# Designing a minibinder against PTS sugar transporter subunit IIA

The target is PTS sugar transporter subunit IIA from Myxococcota, and its sequence here may cover only one domain.

Target sequence: MRLPDILSVSRTLIATPAGGRLDKRAVLRRLAELLTQELPMDAKHLAALLEDRERLQSTGIGDGVAIPHTSAEEATQQTAALLLCPQGVPFDAIDGAPVFIVFGVVGPRRSTKEHLKTLARVSRLLRSPETRRALLELKTPEEVFAFVEEQDRALG

Starting binder, 75 residues: MSEEERRRRERRELVKKMREELTEEEFVALVAFLYDPEVLRAKRELNEKLRRGEEVTREELKKFFKIVIKGAEKQ

Here is the predicted structure of the unmutated complex.
Amino acid sequence: MRLPDILSVSRTLIATPAGGRLDKRAVLRRLAELLTQELPMDAKHLAALLEDRERLQSTGIGDGVAIPHTSAEEATQQTAALLLCPQGVPFDAIDGAPVFIVFGVVGPRRSTKEHLKTLARVSRLLRSPETRRALLELKTPEEVFAFVEEQDRALG
Amino acid sequence: MSEEERRRRERRELVKKMREELTEEEFVALVAFLYDPEVLRAKRELNEKLRRGEEVTREELKKFFKIVIKGAEKQ
């Protein structure tokens, strides 16, 4: 599995300063809107599932990255969305720092190991501070998606 | 320095240790993914220690790591 296979330009968004700072709940709701563009389910329903999962333990894995995720009956394959928040979001991340890069994944309930492998690949892709910095300087969803394609290819 | 700043520094050091000692899959399973009740309880205990400003020893991290590995094998 390659990250560009489950992501798209339409599920990529850069939150602008003019829109104000998002909080964690608003981020999860926005992520659900992106994800449901290609799922037969209501965005509010997916947002609730993401919030329920997040309530168990924050998915902020440190270094400005969060990987919100859940499973849903409506998902027959993994679907991802990428939301960049250059102003930072309080996310209760494990390292106590704000989050700037939110990579969300929803997938089938029966595919736990596949989910874990995907989230680990996201973590690998975003491991380098140089990669995270470059990503946050991009100006359009098209540039962001192309950069993810390039970086994923480099992972092998 | 403030209590909040000290706790943030301690959490960053813990994350650094975890990334040094775990594979990426193990790290993600520990911090973000597993719903196994035993792993969830272990995660909460670790978080509570950090909120209290308590240090996490290498031995405690190894014990937590073994819980994570066992939980991942069940998934």

The site on the target combines nonpolar residues (L56, I61, I94, L116, L119 and A120) with polar and charged ones (R53, Q57, D63, H69, D95, S123, R124 and R127). Every structure described here is a computational estimate, as is every gain, loss or tie; nothing is measured. Each trial makes its substitutions in the binder, starting from the best design so far, and is compared with that design.

## Trial 1

Problem: What follows from E to G at position 24 with A to S at position 32?

Solution: The pair is computed to be strongly unfavorable. In binder helix 2, E24 originally hydrogen-bonds to target S123, while A32 rests against target I67. Afterward the binder cannot be placed reliably, so its new contacts are unknown. Glycine removes a side chain and may loosen the helix, but either substitution could be responsible.

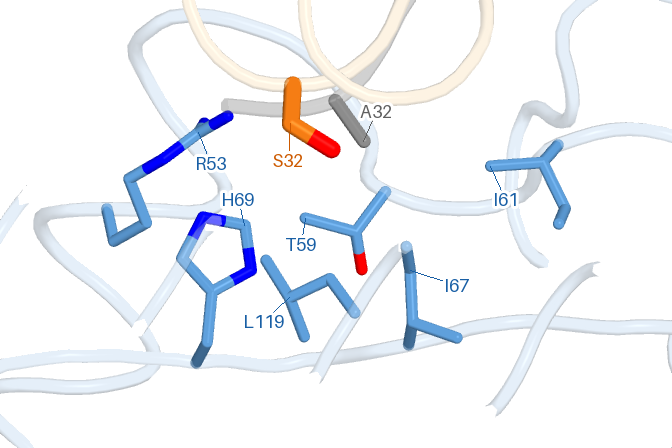
A to S at position 32 near target R53, I67 and H69, with the old side chain gray, the new one orange and target residues blue. Only one of the repeated predictions is pictured each time, with dashes for its possible hydrogen bonds; the text counts only contacts that most of the models share.

## Trial 2

Problem: How does E to Y at position 24 fare with Q to Y at position 75?

Solution: It comes out far behind in the prediction. Binder E24 had met target S123 and R124, and the terminal Q75 had touched target T112. No dependable arrangement emerges with the tyrosines. Losing a negative charge beside target arginines is one possible cause.

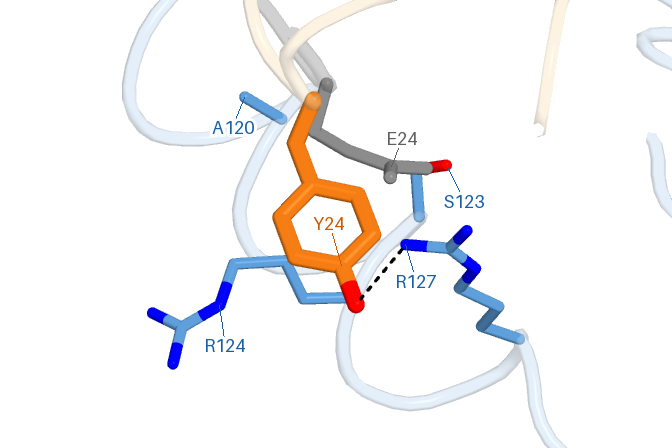
E to Y at position 24, with target S123, R124 and R127.

## Trial 3

Problem: What does Q to F at position 75 do alone?

Solution: The prediction is essentially unchanged, and the starting design stays. Phenylalanine touches target T112 as glutamine did, and a backbone hydrogen bond to it appears without evident benefit.

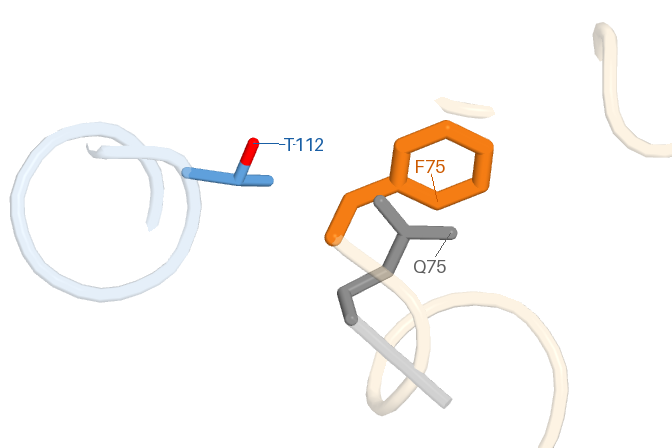
Q to F at position 75, with target T112.

## Trial 4

Problem: What about A to N at position 32 with Y to R at position 35?

Solution: This is computed to be unfavorable. Binder N32 loses alanine's contact with target I67 and its backbone hydrogen bond to target H69. In the following loop, R35 keeps target L56 but gives up tyrosine's hydrogen bond to target R53, which it may repel. Binder F33 also loses packing.

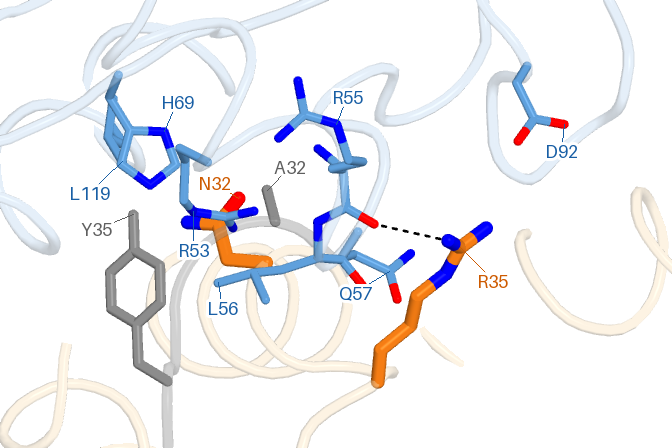
A to N at position 32 and Y to R at position 35, with target R53, L56 and H69.

## Trial 5

Problem: What comes of F to L at position 64 with G to A at position 71?

Solution: The pair comes out far ahead in the prediction and is carried forward. Both positions lie in binder helix 4, without lasting target contact before or after. Elsewhere, binder R19 gains a hydrogen bond to the target I61 backbone and Y35 reaches target Q57, while some helix 2 contacts disappear. Alanine suits helices better than glycine, and leucine may alter internal packing, so the benefit is plausibly indirect. Neither can be credited alone.

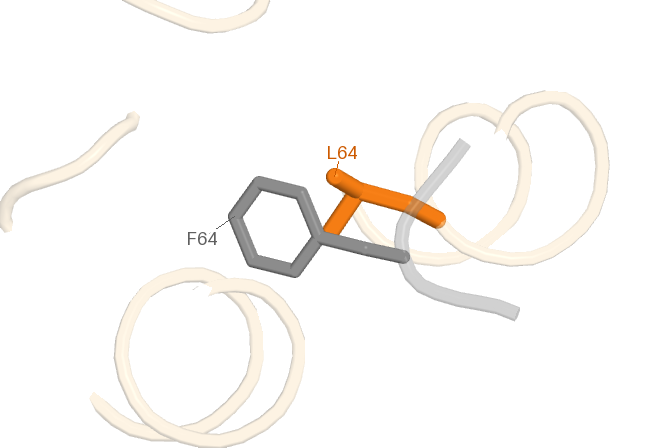
F to L at position 64, with no target residue near enough to draw.

## Trial 6

Problem: How does the design respond to R to F at position 8 with Y to F at position 35?

Solution: It falls behind in the prediction. In binder helix 1, R8's hydrogen bond to the target G96 backbone becomes simple packing. Binder F35 retains target L56 but leaves target R53 and Q57. Both substitutions remove polar groups that these surroundings may prefer.

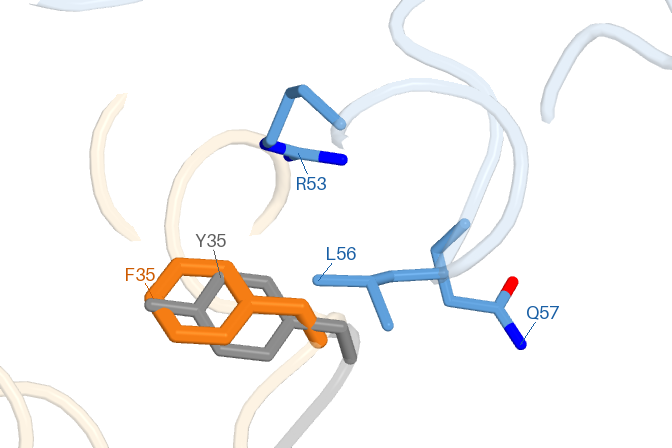
Y to F at position 35, with target R53, L56 and Q57.

## Trial 7

Problem: What is the effect of R to F at position 12 with L to I at position 34?

Solution: The computed effect is unfavorable. Binder position 12 still touches target D95, and loop position 34 still touches target Q57, but binder A32 loses its backbone hydrogen bond to target R53. Removing a positive charge near aspartate, or branching the side chain closer to the loop backbone, could be the cost.

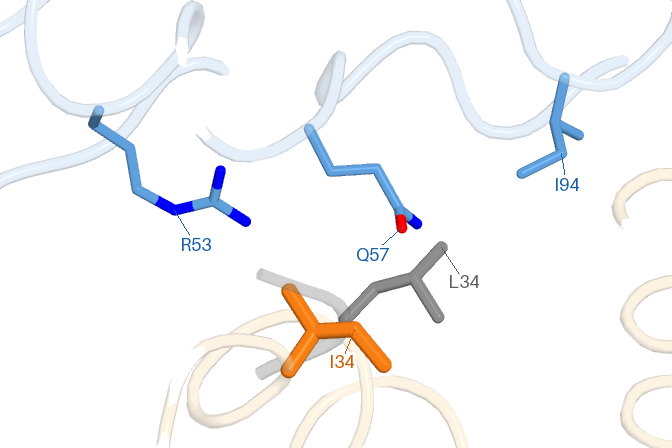
L to I at position 34, with target R53, Q57 and I94.

## Trial 8

Problem: Does K to R at position 43 change anything?

Solution: It is computed to be unfavorable. Lysine, in binder helix 3, has no persistent target partner here, whereas arginine hydrogen-bonds to target Q57. Meanwhile, binder Y35 loses that same partner and R19 loses its bond to target I61. The new interaction may displace more useful ones.

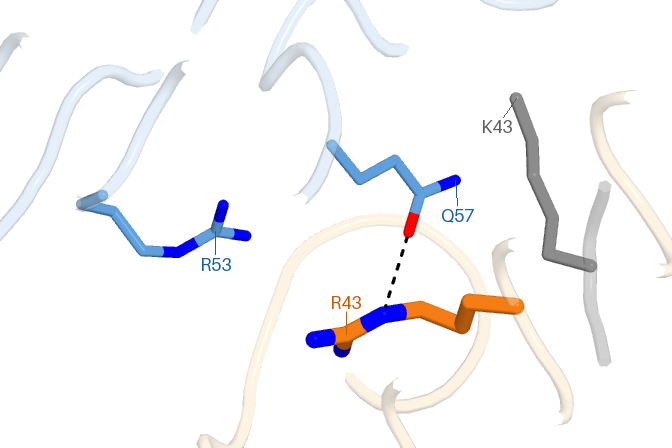
K to R at position 43, with target R53 and Q57 and the old binder overlaid on the new pose.

## Trial 9

Problem: What happens with R to Y at position 19 and V to M at position 31?

Solution: The design comes out far behind in the prediction. Binder Y19 makes a backbone hydrogen bond with target R127 but lacks arginine's bonds to target I61 and S123. Binder M31 adds target I94 to valine's contact with target I61. Lost hydrogen bonds or crowding may outweigh relief from neighboring positive charges.

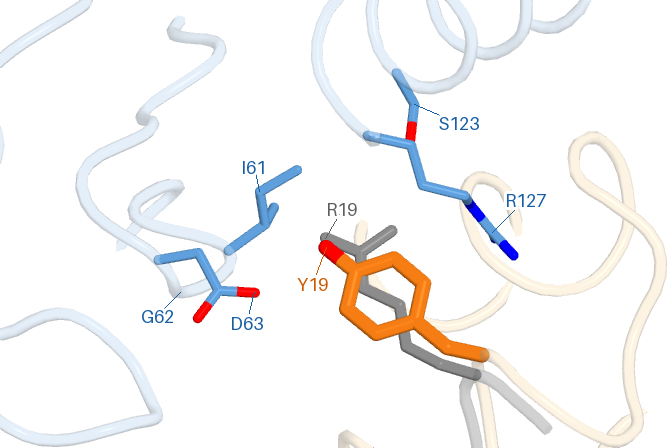
R to Y at position 19, with target I61, D63, S123 and R127.

## Trial 10

Problem: How does V to H at position 31 fare?

Solution: It is computed to be strongly unfavorable. Valine simply rests against target I61. Histidine also reaches target T59 and I94 and forms hydrogen bonds with target R53, Q57 and S58. These added contacts do not explain the result; burying a larger, polar ring may cost more than they return.

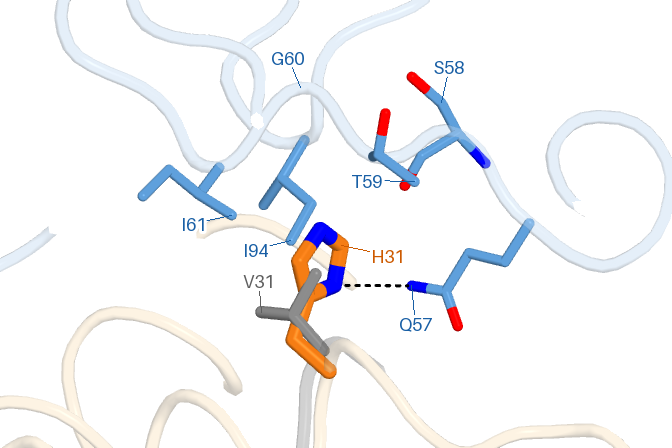
V to H at position 31, with target Q57, S58, T59, I61 and I94.

## Trial 11

Problem: What does F to L at position 27 do?

Solution: It comes out about level in the prediction and is not kept. In binder helix 2, phenylalanine lies against target I61, which leucine only grazes. A new salt bridge from binder R11 to target D92, plus packing of binder M18 against target I94, may compensate.

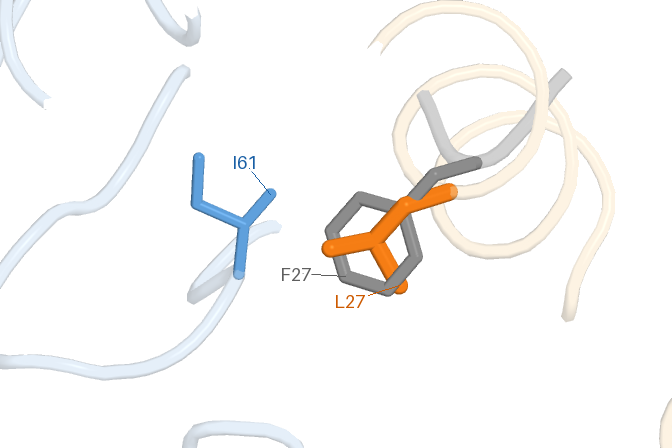
F to L at position 27, with target I61.

## Trial 12

Problem: What about F to M at position 27?

Solution: The prediction puts it far behind. Methionine also just brushes target I61, so that alone cannot explain its difference from leucine. Here binder R19 parts from target R127 and Y35 from target Q57, suggesting a wider disturbance.

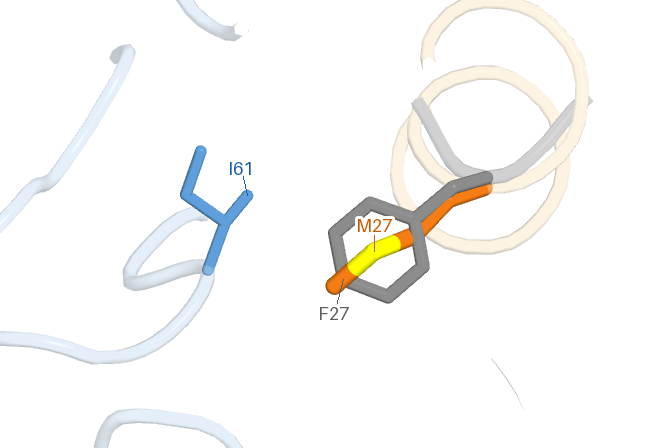
F to M at position 27, with target I61.

## Trial 13

Problem: What follows from A to V at position 32 with E to D at position 60?

Solution: The pair is computed to be favorable and joins the best design so far. Binder V32 keeps alanine's backbone hydrogen bond to target R53 and adds packing against target H69 and L116. Position 60, in binder helix 4, has no lasting target contact either way. Valine plausibly fills spare room, though its contribution is not isolated.

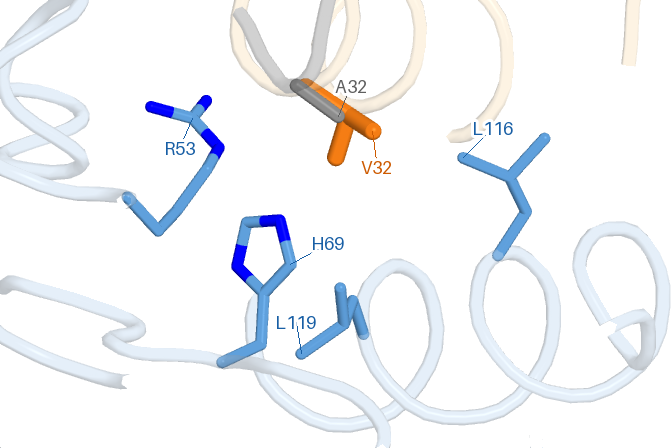
A to V at position 32, with target R53, H69, L116 and L119.

## Trial 14

Problem: How do L to P at position 34 and E to Y at position 48 perform?

Solution: They come out far behind in the prediction. Proline loses leucine's contact with target Q57, and binder V32 shifts from target L116 to I67. Position 48, in binder helix 3, has no regular target partner before or after. Proline's rigid backbone may distort the loop.

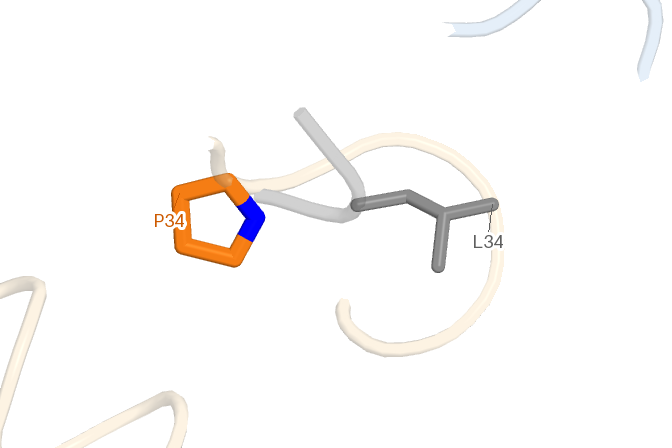
L to P at position 34, with the old binder overlaid on the new pose and no target residue near enough to draw.

## Trial 15

Problem: What results from V to A at position 15 with E to I at position 24?

Solution: The computed result is strongly unfavorable, and the binder shifts on the target. In helix 1, the smaller A15 keeps target I94 but loses target D95. Binder I24 still touches target S123, yet cannot form glutamate's hydrogen bond to it or salt bridge to target R127. Either substitution may loosen the fit.

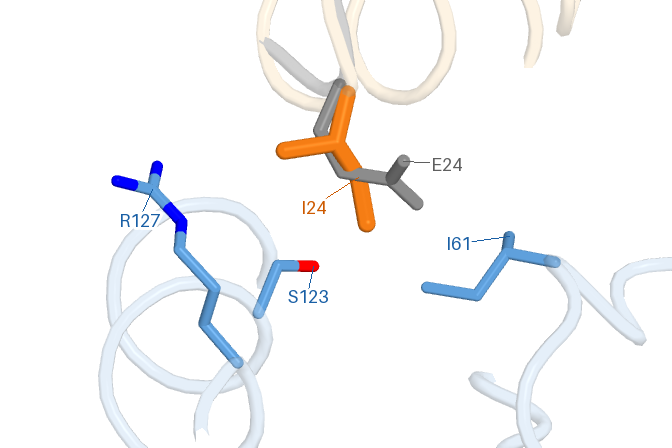
E to I at position 24, with target I61, S123 and R127 and the old binder overlaid on the new pose.

## Trial 16

Problem: What about E to L at position 24 with Q to F at position 75?

Solution: This lands far behind in the prediction. Binder L24 touches target S123 but loses the hydrogen bond there and the salt bridge to target R127. Binder F75 stays against target T112. Since that substitution is neutral alone in an earlier design, losing glutamate is the likelier cause.

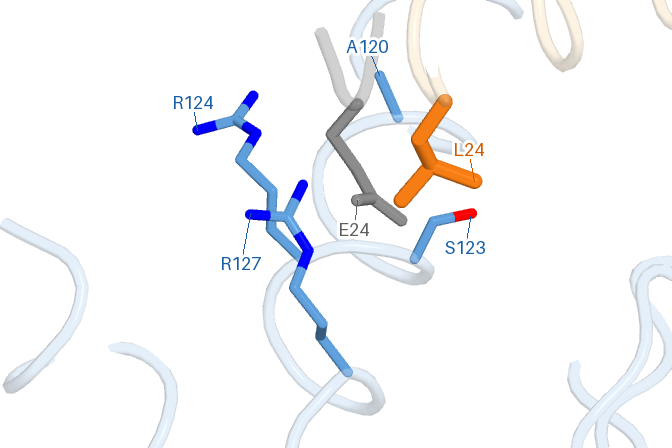
E to L at position 24, with target A120, S123, R124 and R127.

## Trial 17

Problem: How does R to K at position 12 fare with L to V at position 34?

Solution: The pair is computed to be strongly unfavorable. Binder K12 stays against target D95, and V34 adds target R53 and L56 to leucine's Q57 contact. However, binder V32 loses target L116 and K43 loses target I94. These chemically modest substitutions may unsettle neighboring packing.

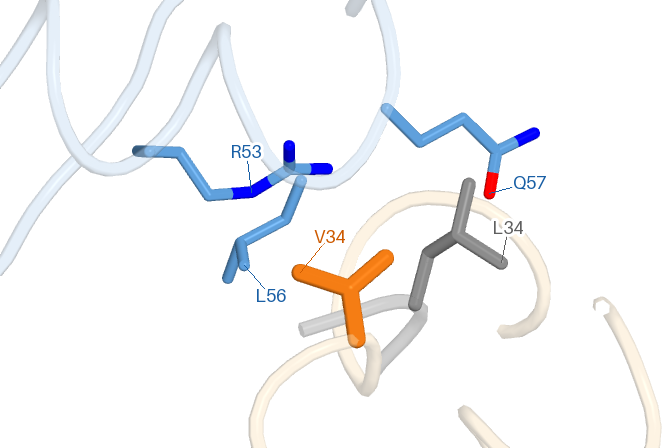
L to V at position 34, with target R53, L56 and Q57 and the old binder overlaid on the new pose.

## Trial 18

Problem: What does F to Y at position 27 do?

Solution: It comes out ahead in the prediction and is kept. Tyrosine preserves the ring's packing against target I61 and adds a hydrogen bond to that residue's backbone. The hydroxyl probably supplies the gain, satisfying a polar group on the target loop without sacrificing nonpolar contact.

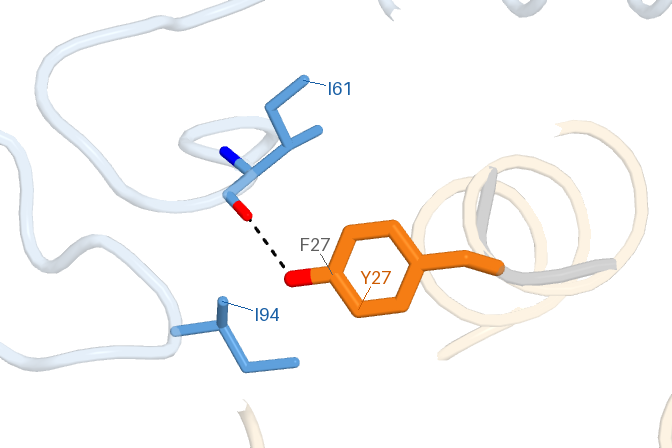
F to Y at position 27, with target I61 and I94.

## Trial 19

Problem: What happens with Y to F at position 27 and V to P at position 32?

Solution: The combination is computed to be strongly unfavorable. Binder F27 gains contact with target I94 but loses the hydrogen bond to target I61. Binder P32 only skims target R53 and H69, losing valine's backbone bond and its contact with target L116. Beyond undoing the previous gain, the pair probably suffers from proline disrupting helix 2.

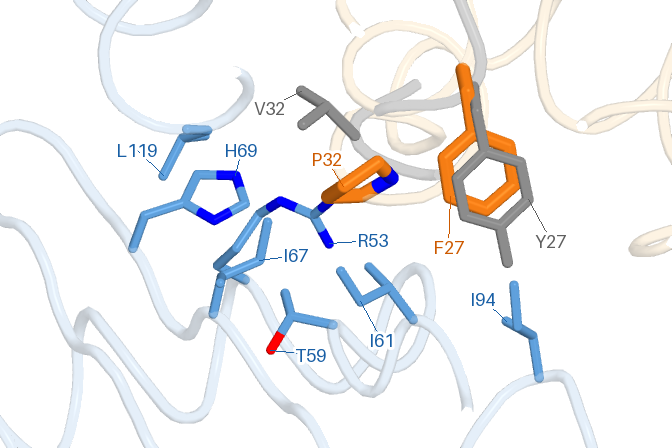
V to P at position 32 and Y to F at position 27, with target R53, I61, H69 and I94.

## What the predictions favor

The best design overall comes from trial 18. It is predicted to be far ahead of the start, with a confidently modelled interface. It carries F to Y at position 27, A to V at position 32, E to D at position 60, F to L at position 64 and G to A at position 71.

Final sequence: MSEEERRRRERRELVKKMREELTEEEYVALVVFLYDPEVLRAKRELNEKLRRGEEVTREDLKKLFKIVIKAAEKQ

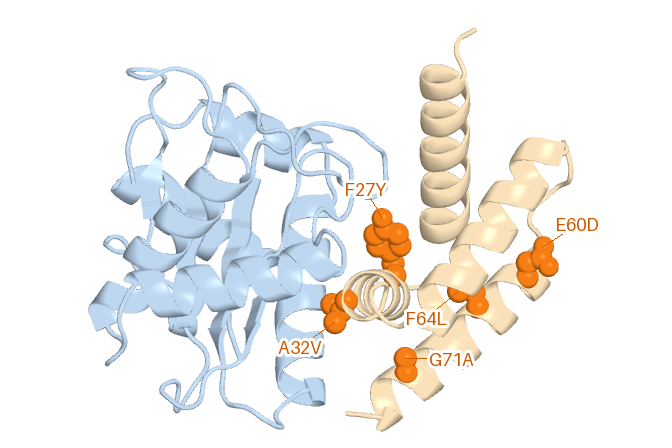
The final complex, with the target pale blue, the binder pale orange and side chains that differ from the start as orange spheres.

Binder helix 2 carries much of the interface. The predictions favor glutamate at 24 beside target S123 and R127, tyrosine at 27 against target I61, and compact nonpolar side chains at 31 and 32, facing target I61, H69 and L116. Binder V28 and F33, never varied, cover target L119 and L116.

Around this center, they favor keeping binder R12 and V15 by target D95, R19 by target D63, L34 by target Q57, Y35 by target L56, and lysine over arginine at 43. Away from the target, binder L64 and A71 are favored together. Much of this evidence comes from paired substitutions, so individual preferences remain tentative.

The predictions weigh against removing the acid at 24, methionine at 27, histidine at 31, and proline at 32 or 34. Extra contacts alone are a poor guide: the modelled target seems to favor additions that leave the surrounding fit intact.